Designing an antibody Fv against Immunity protein 50

The target is Immunity protein 50 from Bacteroidota, or possibly one domain of it: MNFENFYWHDAIIKNIVINRNSPGIKDEIEIEIIFPNNNERVNFIFEGVYWVKMNLNFGIIADESILQAHLLKKDDKDLINLCSLWKGNVSSVELNVYEILLNSTGGKIKIIARRFKVDKL

The starting Fv, numbered sequentially along each chain, is: VH: DVQLQESGPSLVKPSQTLSLTCSVTGDSITNGFWSWIRKFPGNRLEYMGFVLDEEHIFYNPSLKSRISITRDTSKNQYYLDLNSVTTEDTATYYCANEVFGYWGQGTLVTVSA VL: DIVLTQSPATLSVTPGNSVSLSCRASQSVRKHLHWYQQKSHESPRLLIKYASTLQSGIPSRFSGSGSGTDFTLSINSVETEDFGMYFCQQSHDAHRTFGGGTKLEIK

Folding the sequences together gives this model.
Amino acid sequence: MNFENFYWHDAIIKNIVINRNSPGIKDEIEIEIIFPNNNERVNFIFEGVYWVKMNLNFGIIADESILQAHLLKKDDKDLINLCSLWKGNVSSVELNVYEILLNSTGGKIKIIARRFKVDKL
Amino acid sequence: DVQLQESGPSLVKPSQTLSLTCSVTGDSITNGFWSWIRKFPGNRLEYMGFVLDEEHIFYNPSLKSRISITRDTSKNQYYLDLNSVTTEDTATYYCANEVFGYWGQGTLVTVSA
Amino acid sequence: DIVLTQSPATLSVTPGNSVSLSCRASQSVRKHLHWYQQKSHESPRLLIKYASTLQSGIPSRFSGSGSGTDFTLSINSVETEDFGMYFCQQSHDAHRTFGGGTKLEIK
């Protein structure tokens, strides 16, 4: 499953869930998205999350649309910093850097996680 | 209350670089898109580009070879550099966060020998 | 580039009458279409965002409608302070573009 192959532009975020019931055992972030090409409602589940940064702006009456989203390269500064701070604790773990830029609010979501999966809703 | 103020020269010679500063008060420039927009004689508006952060800067394709937008979060300022100007770059320049409706007052820059 | 075509270029109206201004996009921008007013020697003023949402502080005589490629700004009972330029802008693409404007002037 390739993160880059989804029709991200103009997709709409409907919900973001950060589950902290079992830290270290089940570190997941869920993002519910409606895609514009078929109005398909899907849930993106990022698994094995080690780091997240969200810069979100509220108070705008508009759908939370996506400008673009990417799987970033392994030379990403936040990934390098994460690996430096954790040293050997993450050296054996393959991590992916997911980035979503928000058009409507000018925000962004960046997730460093082991993988993602997609559940249709 | 968010305020934006453009500053820089009002007269620039052809082939030089036009450099402008936008000073922002009342909000952090780390929040949202911060834009440069210009208005030509004859009431035509042109979107020049925006900065979200140092890794996400967009430029109008027609200007991409000559434009640079940067920011300094410690001063809460962002900047426009437009290289190799001609008389066709004569315009009123605005800084804006247009999604929230925040605009500077505008600064007229004339490019003339 | 997404081209925004505004019509008419100039609209003459007697205060108290109602008007509609058109903006057409060369391709769908869904609801990512915004309306601005600009009076002489002033900065642009956001009136309508996302096709139909009235910006805080804007009189209710202004309204917007449309989606996709065809958009309308309506002004009920034009007042003397409403004369000036009106621009549409799309934010569907990272390369934002403006329409050419409609000048609203006194008849």
């Amino acid at each position: 499953m390739n993160f880059e192959n989804f029709y991200w532009h103009d997709a709409i975020i409907k919900n973001i869930v950060i589950n902290r019931n079992s830290p270290g055992i089940k570190d997941e972030i869920e993002i519910e998205i409606i895609f514009p090409n078929n109005n398909e409602r899907v849930n993106f589940i990022f698994e094995g999350v080690y780091w997240v940064k969200m810069n979100l702006n509220f108070g705008i009456i508009a759908d939370e649309s996506i400008l673009q989203a990417h799987l970033l390269k392994k030379d990403d500064k936040d990934l390098i910093n994460l690996c430096s701070l954790w040293k050997g604790n993450v050296s054996s773990v393959e991590l992916n850097v997911y980035e979503i830029l928000l058009n409507s609010t000018g925000g962004k979501i960046k997730i460093i996680a082991r993988r993602f999966k997609v559940d249709k809703l | 209350d968010v305020q934006l103020q453009e500053s820089g020269p009002s007269l620039v010679k052809p082939s030089q670089t036009l450099s402008l500063t936008c000073s922002v008060t009342g909000d952090s420039i780390t929040n949202g898109f911060w834009s440069w927009i210009r208005k030509f004689p004859g009431n035509r508006l042109e979107y020049m580009g925006f900065v979200l952060d140092e890794e996400h800067i967009f430029y109008n394709p027609s200007l991409k070879s000559r434009i640079s937008i940067t920011r300094d979060t410690s001063k809460n300022q962002y900047y426009l550099d437009l290289n190799s100007v001609t008389t066709e770059d004569t315009a009123t320049y605005y800084c804006a966060n247009e999604v929230f409706g925040y605009w500077g007052q505008g600064t007229l820059v004339t490019v003339s020998a | 580039d997404i081209v925004l075509t505004q019509s008419p270029a100039t609209l003459s109206v007697t205060p108290g009458n109602s008007v509609s201004l058109s903006c057409r996009a060369s391709q769908s921008v869904r609801k990512h279409l915004h309306w601005y007013q600009q009076k002489s020697h002033e900065s642009p003023r956001l009136l309508i965002k996302y096709a139909s949402t009235l910006q805080s502080g804007i009189p209710s005589r202004f309204s917007g409608s449309g989606s996709g490629t065809d958009f309308t700004l309506s002004i009920n009972s034009v007042e003397t302070e409403d004369f000036g330029m009106y621009f549409c802008q799309q934010s569907h693409d990272a390369h934002r573009t403006f329409g050419g404007g409609t000048k609203l002037e006194i008849k």

All structures and effects on binding described here are estimates from a computer model, not measurements.

The first variant makes the edit G32N in VH CDR-H1, and the modelled interaction stays about the same. The glycine only grazes target Asn57, Thr105 and Gly106, and the asparagine merely brushes the first two. Its amide finds no steady partner, and small gains in VL make no overall difference. The starting Fv remains the working design.

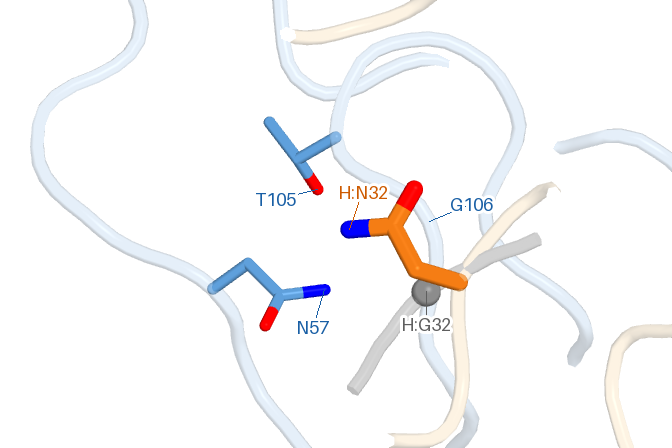
VH G32N is shown near target Asn57, Thr105 and Gly106, with the old side chain gray, the new one orange and target residues blue. Only one of the repeated predictions is pictured each time, with dashes for its possible hydrogen bonds; some don't hold up in repeat predictions, and the text doesn't count them.

Combining VH L52F/V99I/F100Y with VL R96A makes the modelled interaction much weaker. Beforehand, VH Leu52 and Val99 touch the target lightly, VH Phe100 packs against target Ile60, and VL Arg96 hydrogen-bonds to target Asn103. The variant has no reliable pose. Alanine cannot supply arginine's hydrogen bond, but the larger VH side chains could also matter, so no single edit can be blamed. All are discarded.

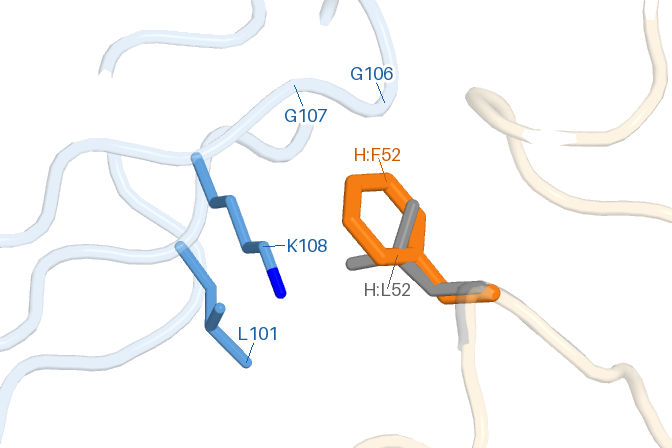
VH L52F, laid onto the earlier design's pose, is shown with target Leu101, Gly106, Gly107 and Lys108.

With Y50H in VL CDR-L2, the modelled interaction gets stronger. Tyrosine lies against target Ile60, Ala62 and Ser104 and hydrogen-bonds to the Ser104 backbone. Histidine keeps only the Ala62 packing, while VH Val99 gains contact with target Thr105. The contacts do not readily explain the gain, though a smaller ring may let the Fv settle better against these loops. The edit joins the working design.

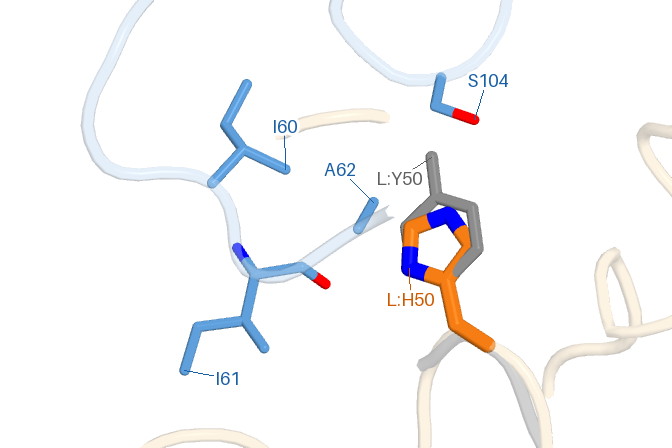
VL Y50H is shown with target Ile60, Ile61, Ala62 and Ser104.

R30F in VL CDR-L1 leaves the modelled interaction far weaker. Arginine packs against target Asp10 and forms a salt bridge with it, whereas the phenylalanine variant cannot be placed with confidence. An aromatic ring offers a carboxylate no opposite charge, which probably accounts for the loss. The arginine stays.

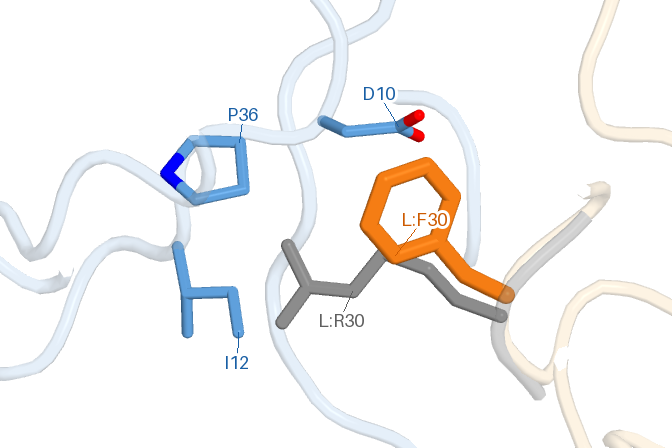
VL R30F is shown with target Asp10, Ile12 and Pro36.

H92L in VL CDR-L3 strengthens the modelled interaction. Histidine packs on target His9 and makes a backbone hydrogen bond to it. Leucine preserves both, adds a backbone hydrogen bond to target Asn103, and packs on target Asp10, where VL Arg30 loses its packing. Leucine's side chain cannot hydrogen-bond, so its shape may be helping to position the loop's main chain. The edit is kept.

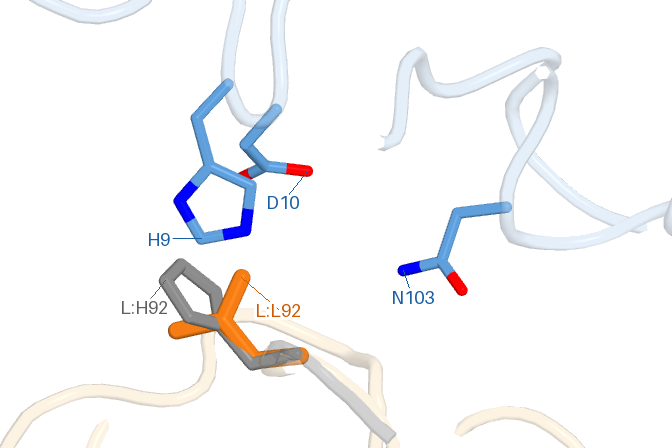
VL H92L is shown with target His9, Asp10 and Asn103.

After F58L in VH CDR-H2, the modelled interaction is much weaker. Phenylalanine covers target Leu67, Gln68 and Leu101, while leucine makes no lasting contact. VH Phe33 picks up Leu67, but VL Leu92 loses its bond to target Asn103. Leucine is also hydrophobic, so the ring's reach and breadth seem to be what matter here. The working design retains phenylalanine.

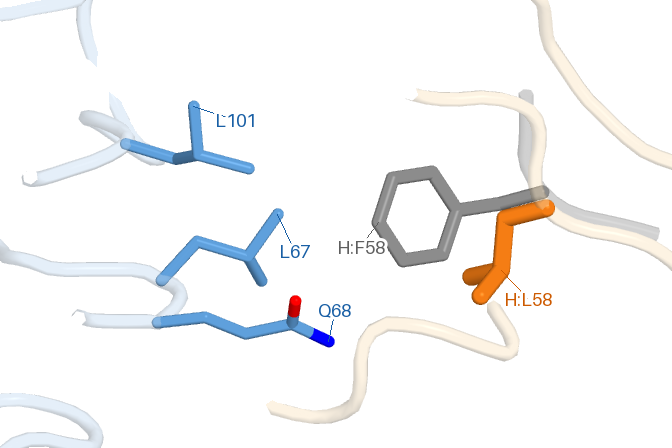
VH F58L is shown with target Leu67, Gln68 and Leu101.

L52W, also in VH CDR-H2, leaves the modelled interaction essentially unchanged. Leucine just reaches target Leu101, Gly106 and Gly107, and the larger tryptophan packs properly on the first two. However, VH Phe33 loses contact with target Asn103, and VH Phe58 with target Leu67 and Gln68. Gains and losses appear to cancel, and the edit is not adopted.

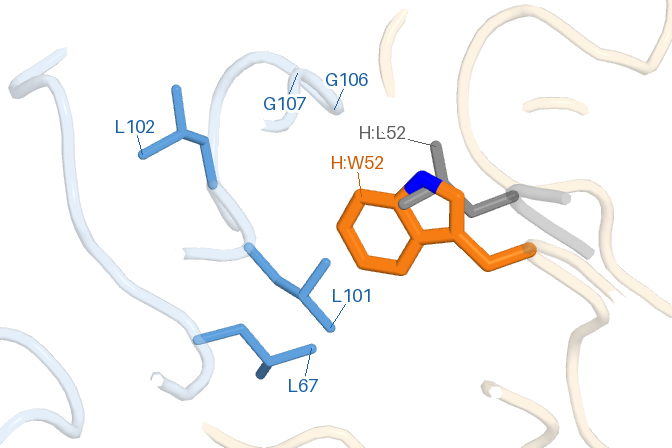
VH L52W is shown with target Leu67, Leu101, Leu102, Gly106 and Gly107.

When VH N31Y is paired with VL S91N/L92S/A94G, the modelled interaction weakens sharply. In the working design, VH Asn31 skims target Asn57. VL Ser91 and Leu92 make backbone hydrogen bonds to target Asn103, Leu92 also engages target His9 and Asp10, and VL Ala94 rests on target Leu67. No dependable pose emerges for the variant. Trimming side chains and adding a flexible glycine could unsettle CDR-L3, but the effects cannot be separated. None is kept.

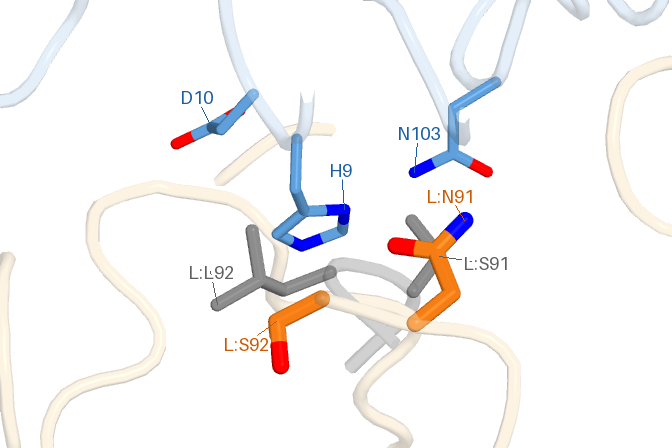
VL L92S/S91N is shown with target His9, Asp10 and Asn103.

E55Q in VH CDR-H2 makes little difference to the modelled interaction. Neither glutamate nor glutamine holds a steady target contact. In the starting pose this glutamate lay near the like-charged target Glu99, but neutralizing it brings no evident benefit. The glutamate remains.

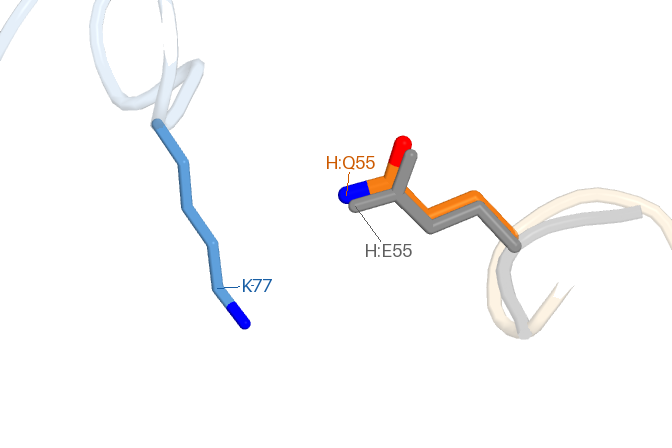
VH E55Q is shown with target Lys77.

With N31F in VH CDR-H1, the modelled interaction holds about level. Asparagine hardly meets target Asn57, whereas phenylalanine packs on target Gly107 and Lys108, and VL His50 gains target Ser104. Meanwhile VH Phe33 loses target Asn103, and VH Phe58 loses target Leu67 and Leu101. The added ring seems to redistribute packing without improving it, so it is set aside.

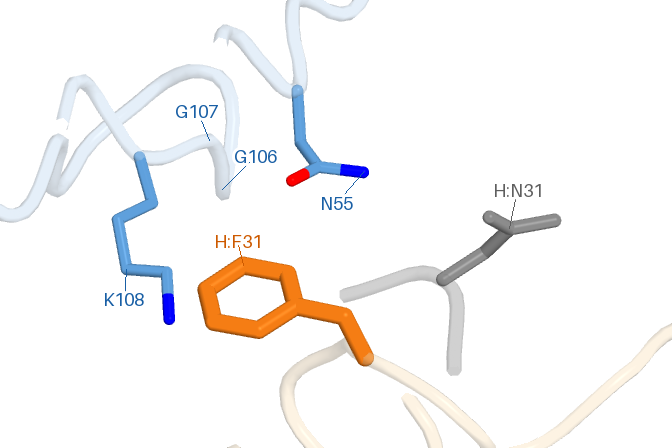
VH N31F, with the old binder laid onto the new pose, is shown with target Asn55, Gly106, Gly107 and Lys108.

The modelled interaction becomes far weaker with H32D in VL CDR-L1. Histidine hydrogen-bonds to target Asp10, and the aspartate variant has no trustworthy pose. The edit probably both removes a hydrogen-bond donor and puts one negative charge beside another. Histidine is retained.

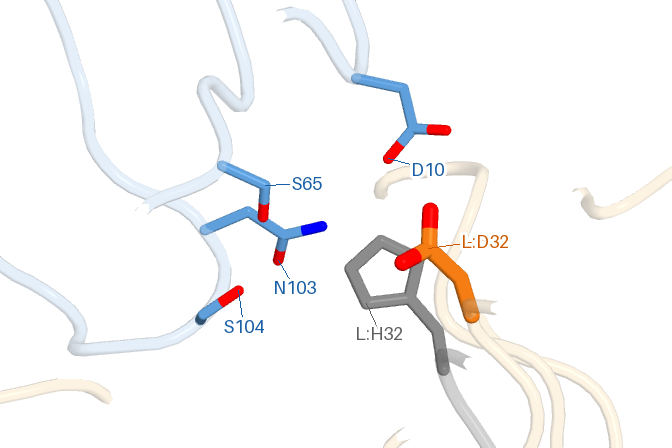
VL H32D is shown with target Asp10, Ser65, Asn103 and Ser104.

R96Q in VL CDR-L3 greatly weakens the modelled interaction. Arginine hydrogen-bonds to target Asn103, and with glutamine the complex has no well-defined pose. Glutamine can donate hydrogen bonds too, so arginine's length or charge is probably needed. This fits the earlier variant containing R96A, without proving the cause there. Arginine stays.

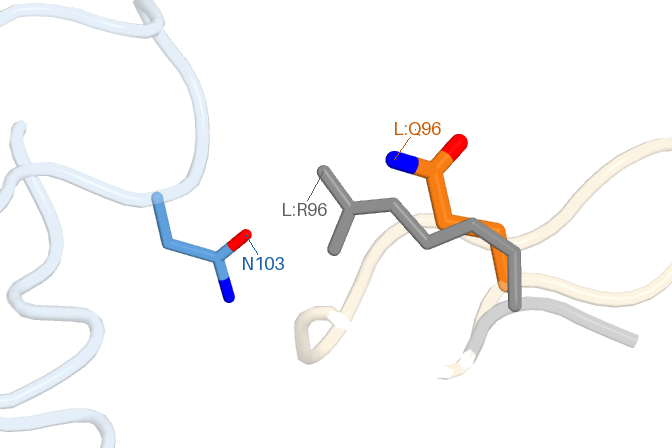
VL R96Q is shown with target Asn103.

H56N in VH CDR-H2 gives a stronger modelled interaction. Both residues hydrogen-bond to target Glu99 and pack on target Leu101, so the contacts alone do not explain the change. The compact amide may make the same bond with better geometry. Asparagine enters the working design.

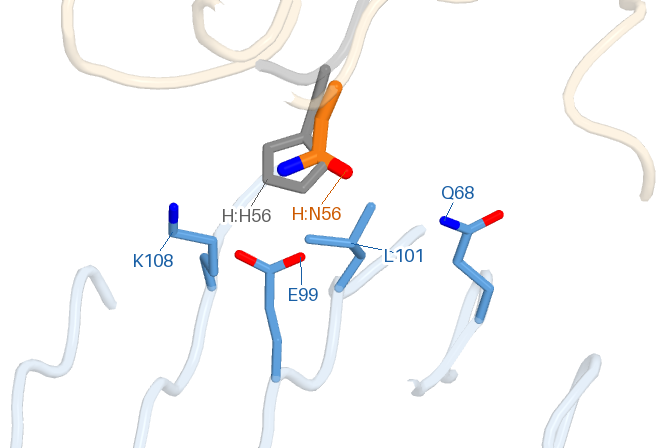
VH H56N is shown with target Gln68, Glu99, Leu101 and Lys108.

S91R in VL CDR-L3 has no appreciable effect on the modelled interaction. Serine and arginine make the same backbone hydrogen bond to target Asn103, and the longer side chain adds no target contact. That probably explains why so large a chemical change is tolerated. The working design is unchanged.

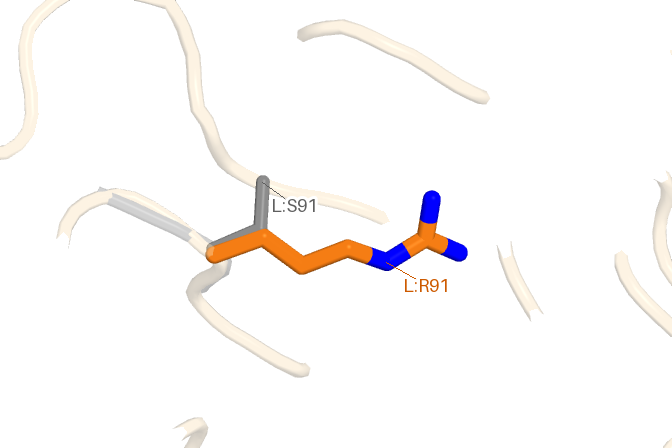
VL S91R is shown, with no target residue close enough to be drawn.

VH L52W/E98L together with VL K49R/S91R makes the modelled interaction much stronger. VH Leu52 packed only on target Leu101, but tryptophan spreads across target Asn55, Leu101, Gly107 and Lys108 and hydrogen-bonds to the Gly106 backbone. VH position 98, in CDR-H3, has no steady target contact before or after. VL framework position 49 trades a glancing touch on target Ser104 for one on Ile60, and VL position 91 keeps its backbone bond.

Nearby, VH Asn31 gains target Asn55 and VH Phe33 gains target Leu67 and Leu101, while VH Phe58 loses target Gln68 and Leu101. The tryptophan is conspicuous, yet L52W and S91R were each neutral alone, the former before H56N was present. The gain may depend on the combination or on the edits never tested singly. All four are carried forward.

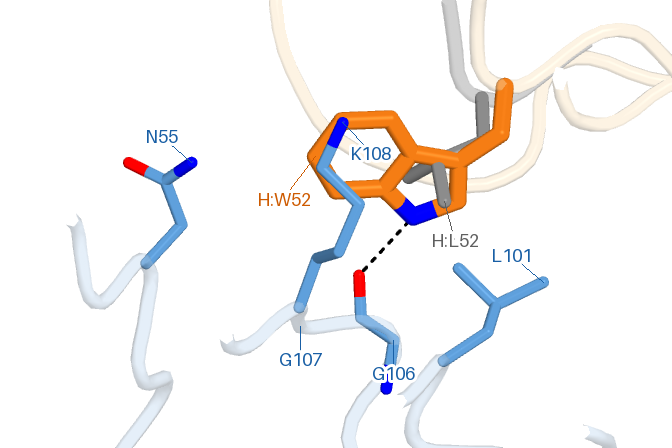
VH L52W is shown with target Asn55, Leu101, Gly106, Gly107 and Lys108.

With F33R in VH CDR-H1, the modelled interaction gets weaker. Phenylalanine packs across target Leu67, Leu101, Leu102, Asn103 and Gly106. Arginine instead hydrogen-bonds to the backbone of Leu102 and Asn103. These bonds apparently cannot repay the lost cover over a leucine-rich surface, so the ring is kept.

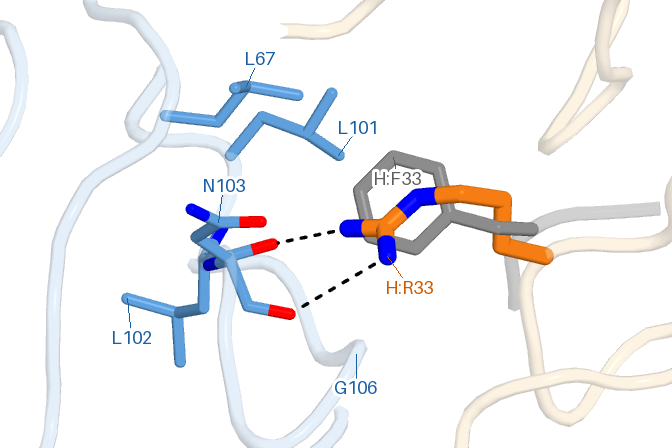
VH F33R is shown with target Leu67, Leu101, Leu102, Asn103 and Gly106.

E55S in VH CDR-H2 leaves the modelled interaction much as it was. Glutamate only brushes target Glu99, and serine makes no stable contact. As with glutamine, removing the charge seems to matter little, and the edit is not taken up.

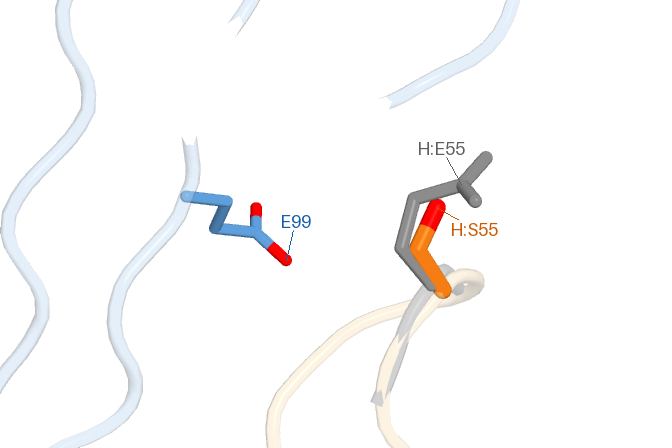
VH E55S is shown with target Glu99.

The best design overall carries VH L52W/H56N/E98L and VL K49R/Y50H/S91R/H92L. Its predicted interface is confident, and its modelled interaction is much stronger than that of the starting Fv.

Its sequence is: VH: DVQLQESGPSLVKPSQTLSLTCSVTGDSITNGFWSWIRKFPGNRLEYMGFVWDEENIFYNPSLKSRISITRDTSKNQYYLDLNSVTTEDTATYYCANLVFGYWGQGTLVTVSA VL: DIVLTQSPATLSVTPGNSVSLSCRASQSVRKHLHWYQQKSHESPRLLIRHASTLQSGIPSRFSGSGSGTDFTLSINSVETEDFGMYFCQQRLDAHRTFGGGTKLEIK

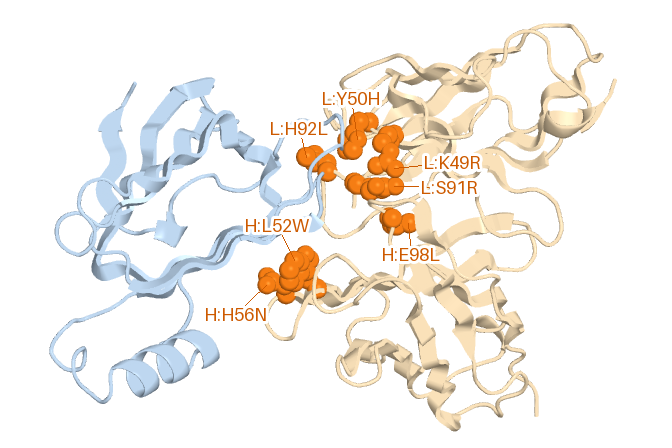
The whole final complex is shown with the target pale blue, the binder pale orange and side chains that differ from the start as orange spheres.

Against this target, the predictions favor aromatic cover over the patch around target Leu67 and Leu101. VH Phe33 supplies it, joined in the best design by VH Phe50 and Trp52, although the tryptophan appears only as part of a successful combination. VH Phe58 mattered when tested, even though its contacts later recede. At the patch's polar edge, the model prefers a compact VH Asn56 facing target Gln68 and Glu99, while VH Asp53 pairs with target Lys108.

The predictions also favor positive charge and hydrogen-bond donors around target Asp10, supplied by VL Arg30 and His32. Target Asn103 is best met by VL Arg96 and the backbone of VL positions 91 and 92, with leucine at 92 packing on target His9 and Asp10. Beside target Ala62, histidine is preferred to tyrosine at VL position 50.

The model argues against placing an acid next to target Asp10, losing the arginine at VL position 30 or 96, or trading aromatic packing for a charged or smaller side chain. VH positions 31, 32 and 55 tolerate the single edits tried, with no predicted gain.